Designing a minibinder against the M15 family metallopeptidase from Chryseobacterium piperi

Target sequence: MVNLLRNQLIIFTGLRWSILKDSTLRNLEGVHPNLQKIIKTTITDSPVSFTVVEGLRTRARQQALFAQGRTRFGPRVTNVDGIKRRSNHQAKPDGFGHVVDIYPYFLGQVQVNHKDTIKNLRLIADHIKKIARSLNLEISWGGDW

Starting binder sequence: MDPDLYLAIAEAQFRAGRPFEPPIARFHVPSGGGRAARRELRRARRQEREDYRVRRRAVRRLR

This is the structural model for those sequences.
Amino acid sequence: MVNLLRNQLIIFTGLRWSILKDSTLRNLEGVHPNLQKIIKTTITDSPVSFTVVEGLRTRARQQALFAQGRTRFGPRVTNVDGIKRRSNHQAKPDGFGHVVDIYPYFLGQVQVNHKDTIKNLRLIADHIKKIARSLNLEISWGGDW
Amino acid sequence: MDPDLYLAIAEAQFRAGRPFEPPIARFHVPSGGGRAARRELRRARRQEREDYRVRRRAVRRLR
């Protein structure tokens, strides 16, 4: 009962930015439990709505990306073949993906090439870091690299 | 992940005339702790820089 009331309050207070999306749940499949927990907690209380665009990447998908601009139509996007060299998105020895990519998400649209995208990603990242600290979990944001 | 969304992101970056840098969309949890976690992060960073250079080079050739 308490959890249902909290969810209703979140919706009524205009936290629809934190509404979990179907593609986010799908793209978290096979992602490390700690990363899943951080993202799922953050997305319910994020100051900016976001979605997970990619998480665990299969070898086959990495090979397809590697083939672009070589044996498949399209521009080159990576020198990582997925076999000799493994992508950061591919499963680690523990069987999980350790990386997710996220973008701001509004009314069914991913915000990519917008004047506010970088600012919004910083706001999301600040909140993700706060949530990770509260959960006593480590996380690294690519904006700090 | 939806393959069409990934391609849409890459296409938007190419239309801007410069690959949208960096891994500011990326979040990573380490496999281990301490020194091993720091080495893992450095390797991850190097791979992302390399792939960015690949994409940037590809954009210049399409011009």

All structures and effects on binding here are computed rather than measured, with each outcome reflecting how a predicted interface is rated.

1. The binder edits F27N + H28Y + D51L are computed to be strongly unfavorable against the starting design, which remains the running best. Originally, binder Phe27 rests among the target's hydrophobic Ile102, Ala125, Ile128, Ile139 and Trp141, His28 pairs backbones with target Ser140, and Asp51 hydrogen-bonds to target Thr78. The variant cannot be placed reliably. Polar asparagine probably suits that pocket poorly, though the edits are not separated.

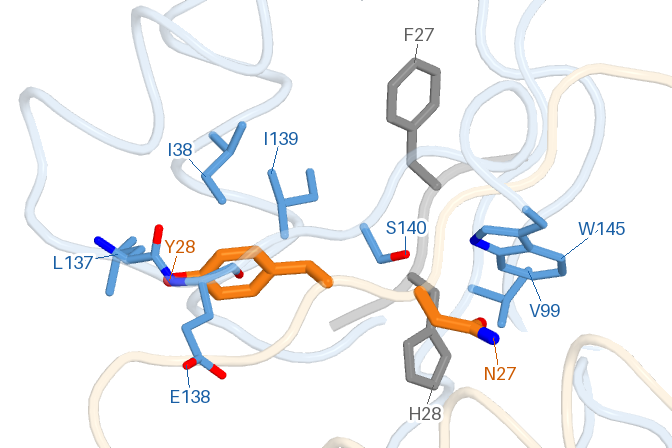
F27N + H28Y overlaid on the earlier pose near target Val99, Ile139 and Ser140, with old side chains gray, new ones orange and target residues blue. Here and below, any dashes link polar atoms that lie close in one sampled model; the text counts only contacts that most of the models share.

2. S31Q + L41Y + D51Y is also computed to be strongly unfavorable. Binder Gln31 gains contact with target His98, but neither tyrosine engages steadily. Leu41's packing against target Ser140 and Trp145 disappears, as do Asp51's hydrogen bonds to target Thr78 and Asn79. Bulky rings may not fit this face of the binder's second helix.

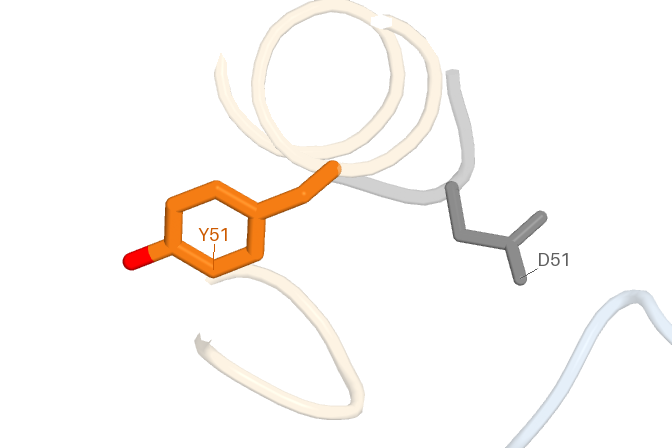
D51Y, with the old binder overlaid on the new pose and no target residue near enough to draw.

3. For P3E + I24V + F27K, the effect is computed to be highly unfavorable. No dependable pose emerges. Before the edits, binder Pro3 only grazes the target, whereas Ile24 lies against target Ile118, Leu121 and Trp141. The likeliest cost is bringing charged lysine to the nonpolar pocket that Phe27 fills.

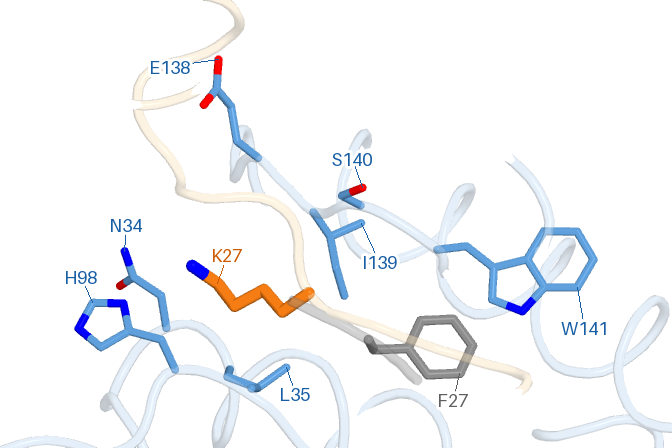
F27K overlaid on the earlier pose near target Leu35, Ile139 and Trp141.

4. M1N + A12M + L41M is computed to be neutral and is not kept. Binder Asn1 gives up packing against target Val53 and Glu54, while Met12 reaches target Thr117 and Ile118 instead of Val112 and Asn113. Met41 preserves leucine's contacts with target Ser140 and Trp145, suggesting that a flexible hydrophobic chain can substitute there.

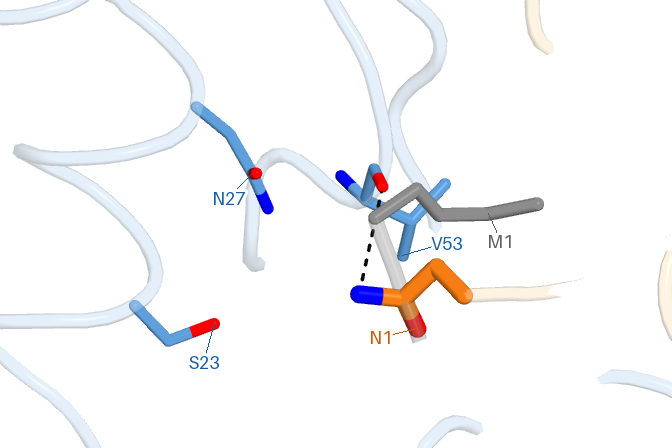
M1N near target Ser23, Asn27 and Val53, with the old binder overlaid on the new pose.

5. M1D + I24H + A25Q is computed to make little difference. Binder Asp1 has no lasting contact, and His24 keeps target Ile118 and Trp141 while trading Leu121 for Gly143. Gln25 retains the backbone hydrogen bond to target Ile102. Such bonds need no particular side chain, which may explain the tolerance.

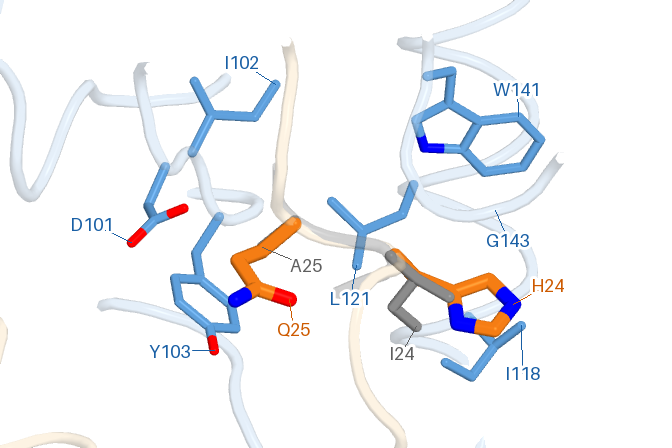
I24H + A25Q beside target Ile102, Tyr103, Ile118 and Trp141.

6. With L7I + A16V + F20Q, the computed result is again neutral. Binder positions 7 and 16 make no persistent contact before or after. Gln20 loses phenylalanine's packing against target Ile118, so that contact appears dispensable.

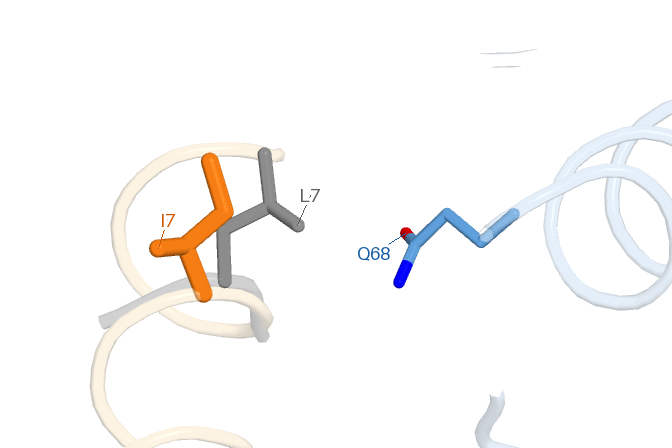
L7I near target Gln68.

7. Y6H + E40N + V54F is computed to be neutral. Binder His6 hydrogen-bonds to target Glu54 and Arg61, where tyrosine only brushed the surface, but Asn40 loses the salt bridge to target Lys92. Phe54 covers much of valine's patch, touching target Arg76, Thr78 and Asn79. Gains and losses may cancel.

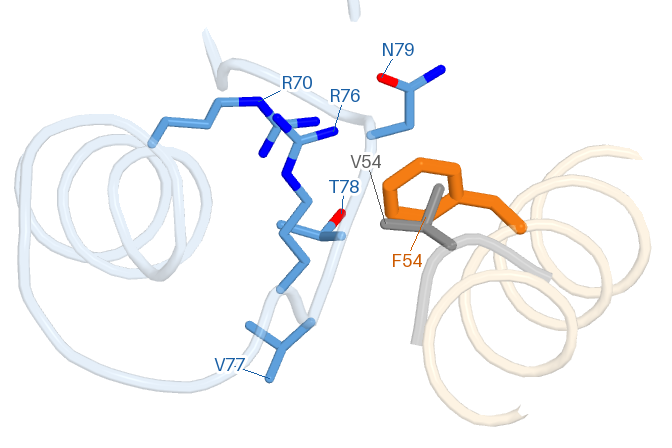
V54F beside target Arg76, Val77, Thr78 and Asn79.

8. The variant Y6I + P23A + D51N is computed to be level with the running best. Binder Ile6 finds the hydrophobic target residues Leu65 and Val77, and Ala23 keeps proline's contacts. Asn51 still hydrogen-bonds to target Thr78, though no longer to Asn79, hinting that a small polar group matters more here than charge.

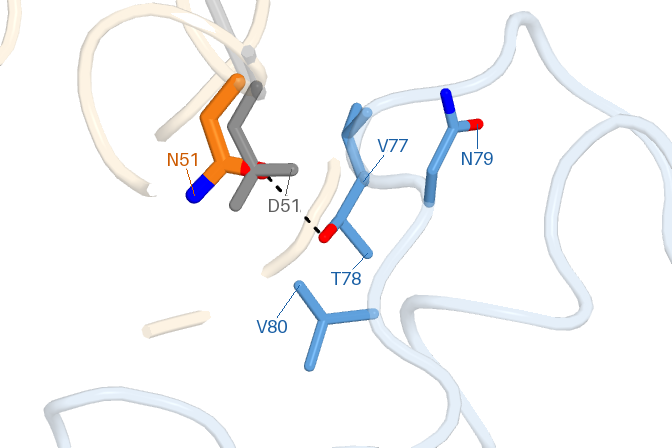
D51N beside target Thr78, Asn79 and Val80.

9. H28T + V29I + R49F is computed to have little effect. Binder Thr28 maintains backbone pairing with target Ser140, and position 49 stays peripheral. Ile29 reproduces valine's packing against target His32, Leu35, His98 and Ile139, as one might expect of another branched hydrophobic residue.

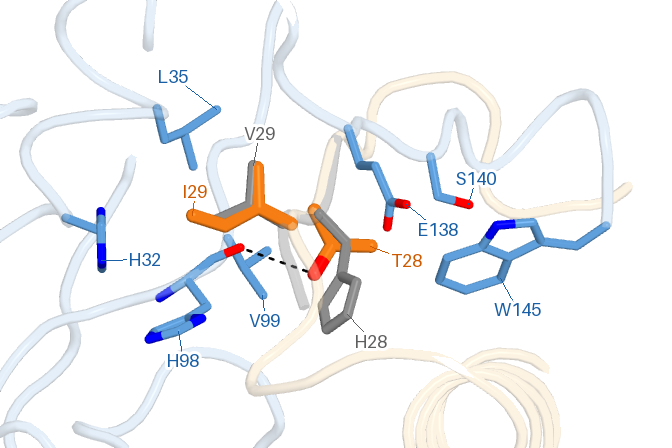
H28T + V29I among target Leu35, His98, Val99 and Ser140.

10. F20D + P23D + S31G is computed to be neutral, so the starting design is still the running best. Binder Asp20 loses contact with target Ile118, Asp23 loses proline's packing against target Gly142 and Trp145, and Gly31 remains marginal. These loop side chains seem to contribute little in this design.

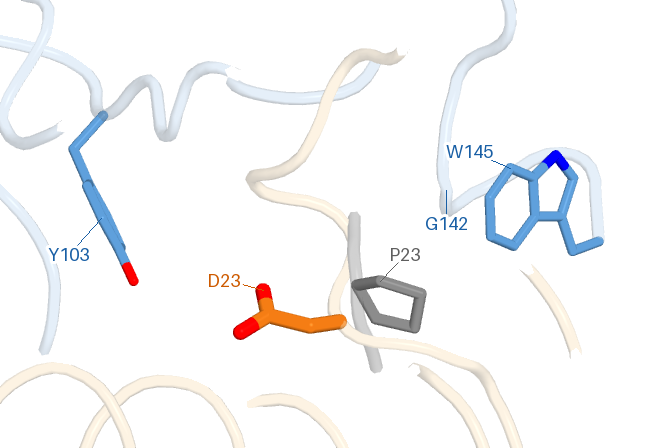
P23D near target Tyr103, Gly142 and Trp145.

11. I24H + V54E is computed to be favorable and becomes the running best. Binder His24 keeps isoleucine's contacts and adds target Gly143, while binder Glu54 retains only target Asn79 from valine's patch. Elsewhere, binder Asp4 gains a salt bridge to target Arg61, and Tyr6 a hydrogen bond to target Arg57. Glutamate may suit a region containing target Arg76, although no salt bridge forms there. I24H also appears in neutral variant 5, and neither edit is isolated.

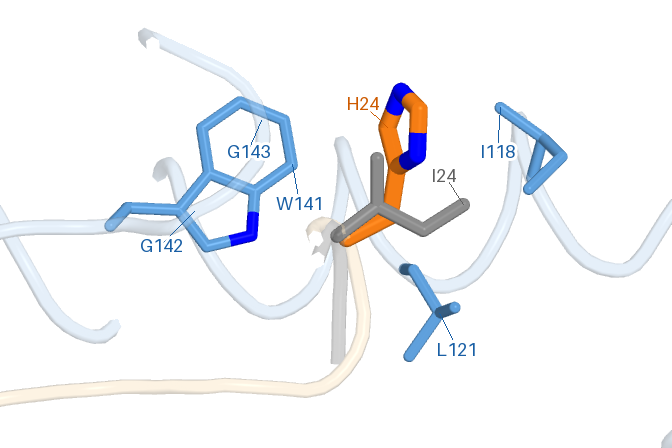
I24H among target Ile118, Leu121, Trp141 and Gly143.

12. Adding P23I + R26L + H28Y is computed to be favorable, and all three edits are carried forward. Binder Arg26 had a salt bridge to target Asp101 but also sat near the positive target Arg57. Leu26 sheds both interactions while still touching target Val99 and Trp145. Binder Ile23 and Tyr28 each gain contact with Trp145, and Tyr28 hydrogen-bonds to target Lys92. Reduced repulsion and fuller hydrophobic coverage plausibly outweigh the lost salt bridge.

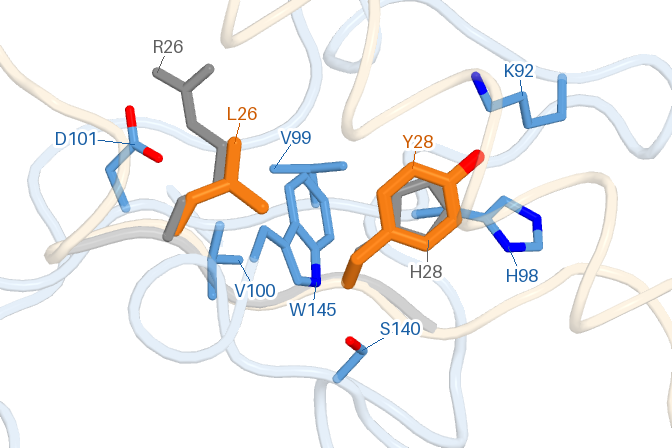
R26L + H28Y near target Lys92, Val99, Asp101 and Trp145.

13. L7W + F20W + F27V is computed to be unfavorable and is dropped. The binder shifts, with Trp7 meeting target Pro75 instead of Leu65, and Trp20 losing target Val77. Val27 lies outside phenylalanine's pocket and pairs backbones with target Ser140 instead of Val100. Valine may be too small to hold the strand in register.

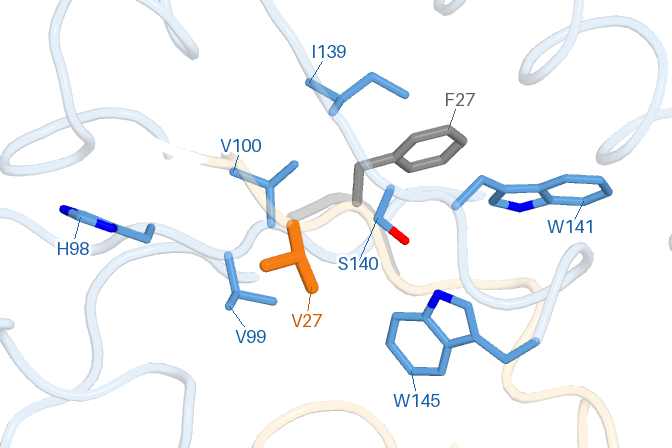
F27V near target Val99, Val100, Ser140 and Trp145.

14. The effect of Y6R + G33Y + E40S is computed to be strongly unfavorable. Binder Tyr6 had packed against target Glu54 and Leu65 and hydrogen-bonded to target Arg57. Arg6 instead meets target Gly108 in an altered pose, and the salt bridges from binder Asp2 and Asp4 vanish. Positions 33 and 40 had only glancing contacts, so repulsion between Arg6 and the target's arginines is a reasonable suspect.

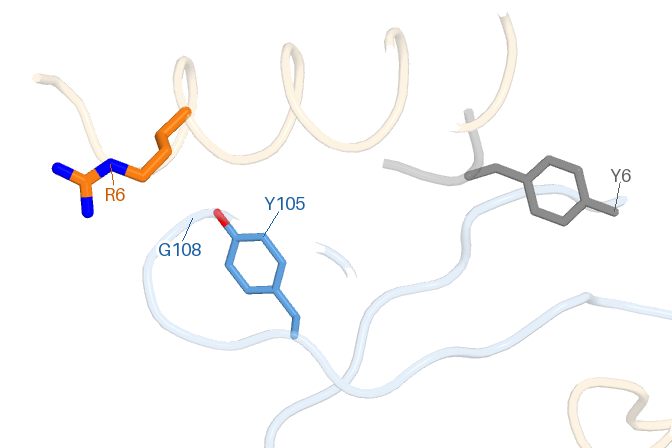
Y6R near target Tyr105 and Gly108, with the old binder overlaid on the new pose.

15. R18K + E21D + V59L is computed to be favorable, and these edits join the running best. Like their predecessors, binder Lys18 and Asp21 only skim target Asn113 and Tyr103, respectively, and Leu59 has no stable contact. Binder Leu7 gains packing against target Val77, but the contacts do not clearly explain the improvement.

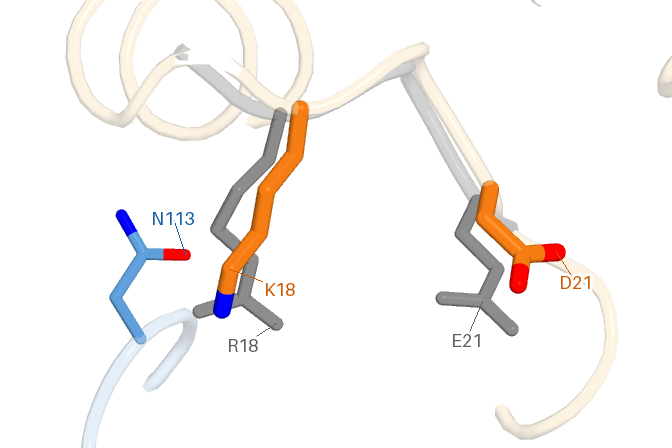
R18K + E21D with target Asn113.

16. R49M + E54D + R55V is computed to be neutral and is not retained. Binder position 49 stays off the interface, Asp54 still touches target Asn79, and Val55 contacts target Val77 and Thr78 instead of Arg76 and Val77. This end of the helix seems to accept shorter side chains.

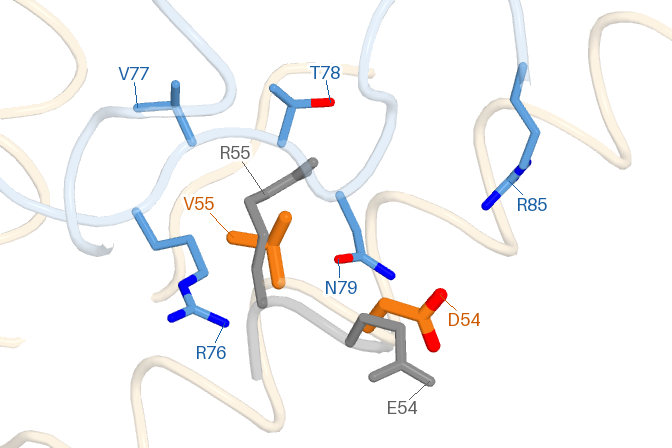
E54D + R55V beside target Arg76, Val77, Thr78 and Asn79.

17. For E11Y + F20M + V29K, the outcome is computed to be unfavorable. Binder Val29 had packed against target Leu35 and Ile139 and paired backbones with target His98. Lys29 instead forms a backbone hydrogen bond and a salt bridge with target Glu138, and the pose moves. Neither Tyr11 nor Met20 holds a contact. The new charge pair apparently cannot replace a hydrophobic anchor.

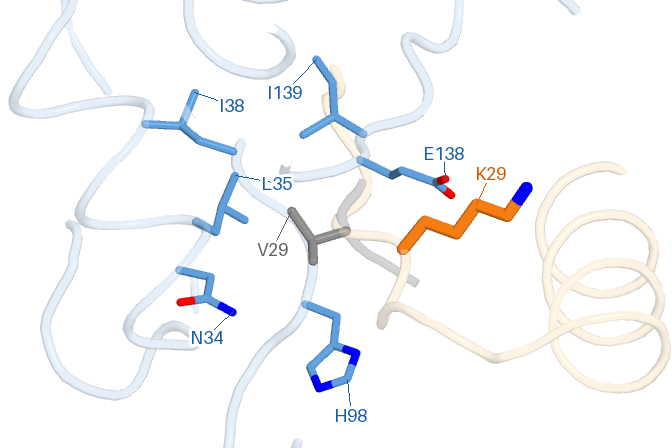
V29K near target Leu35, His98, Glu138 and Ile139.

18. L7Y + Y28H + P30G is computed to be highly unfavorable. Binder Tyr7 trades target Val77 for Gln68. His28 loses target Asn88 but keeps Val99, Trp145 and the backbone pairing, while Tyr6 loses its hydrogen bond to target Arg57. Replacing rigid Pro30 with glycine may also loosen the binder's loop. Since earlier running bests carry His28, these changes only partly explain so large a decline.

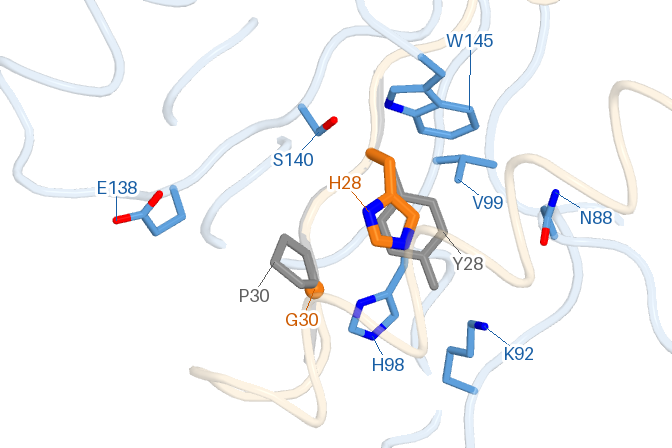
Y28H + P30G near target Asn88, His98, Val99 and Trp145.

19. Q13M + L41N is computed to be strongly unfavorable, leaving the running best unchanged. Binder Met13 keeps glutamine's contact with target Val112, while Asn41 replaces packing against target Ser140 with a hydrogen bond. Binder Tyr28 also loses target Asn88. Together with variants 2 and 4, this suggests that position 41 prefers a nonpolar, nonaromatic chain, though no variant tests it alone.

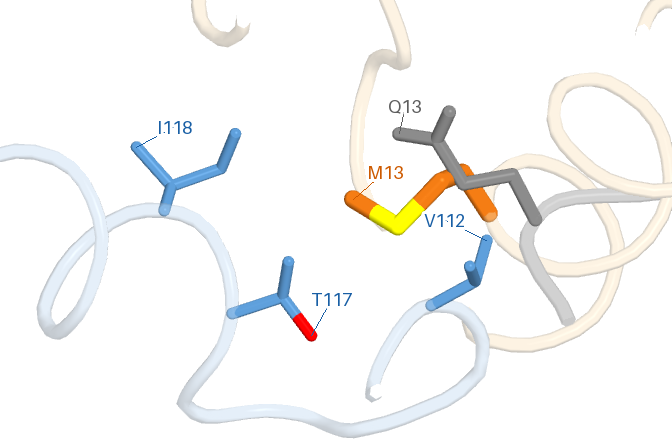
Q13M near target Val112, Thr117 and Ile118, with the old binder overlaid on the new pose.

The overall best is variant 15, which carries R18K + E21D + P23I + I24H + R26L + H28Y + V54E + V59L. It is computed to be far more favorable than the start, and its interface is predicted with confidence.

Final binder sequence: MDPDLYLAIAEAQFRAGKPFDPIHALFYVPSGGGRAARRELRRARRQEREDYRERRRALRRLR

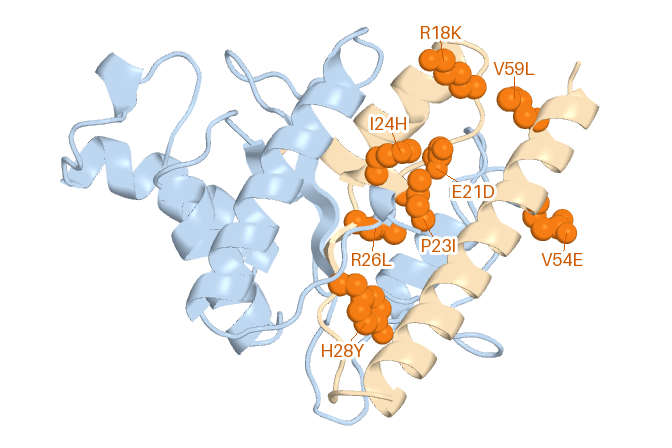
The final complex, with the target pale blue, the binder pale orange and side chains that differ from the start as orange spheres.

Against this target, the predictions favor a binder whose residues 25 to 29 pair backbones with target Ile102, Gly142, Val100, Ser140 and His98. This stretch is anchored by phenylalanine at 27 and valine or isoleucine at 29. Binder Ile23, Leu26 and Tyr28 are favored as a group over target Val99 and Trp145, and His24 is favored in combination with Glu54.

On the binder's helices, the predictions favor leucine or methionine at 41 and a small hydrogen-bonding residue, aspartate or asparagine, at 51 facing target Thr78. Near the amino terminus, they favor an uncharged residue at 6, with Asp2 and Asp4 meeting target Arg26 and Arg61.

The predictions disfavor variants with a small or polar residue at binder position 27, lysine at 29, arginine at 6, tyrosine or asparagine at 41, or leucine or tyrosine at 51, as well as the combination L7Y + Y28H + P30G. Because every variant combines edits, each single-position preference remains an inference.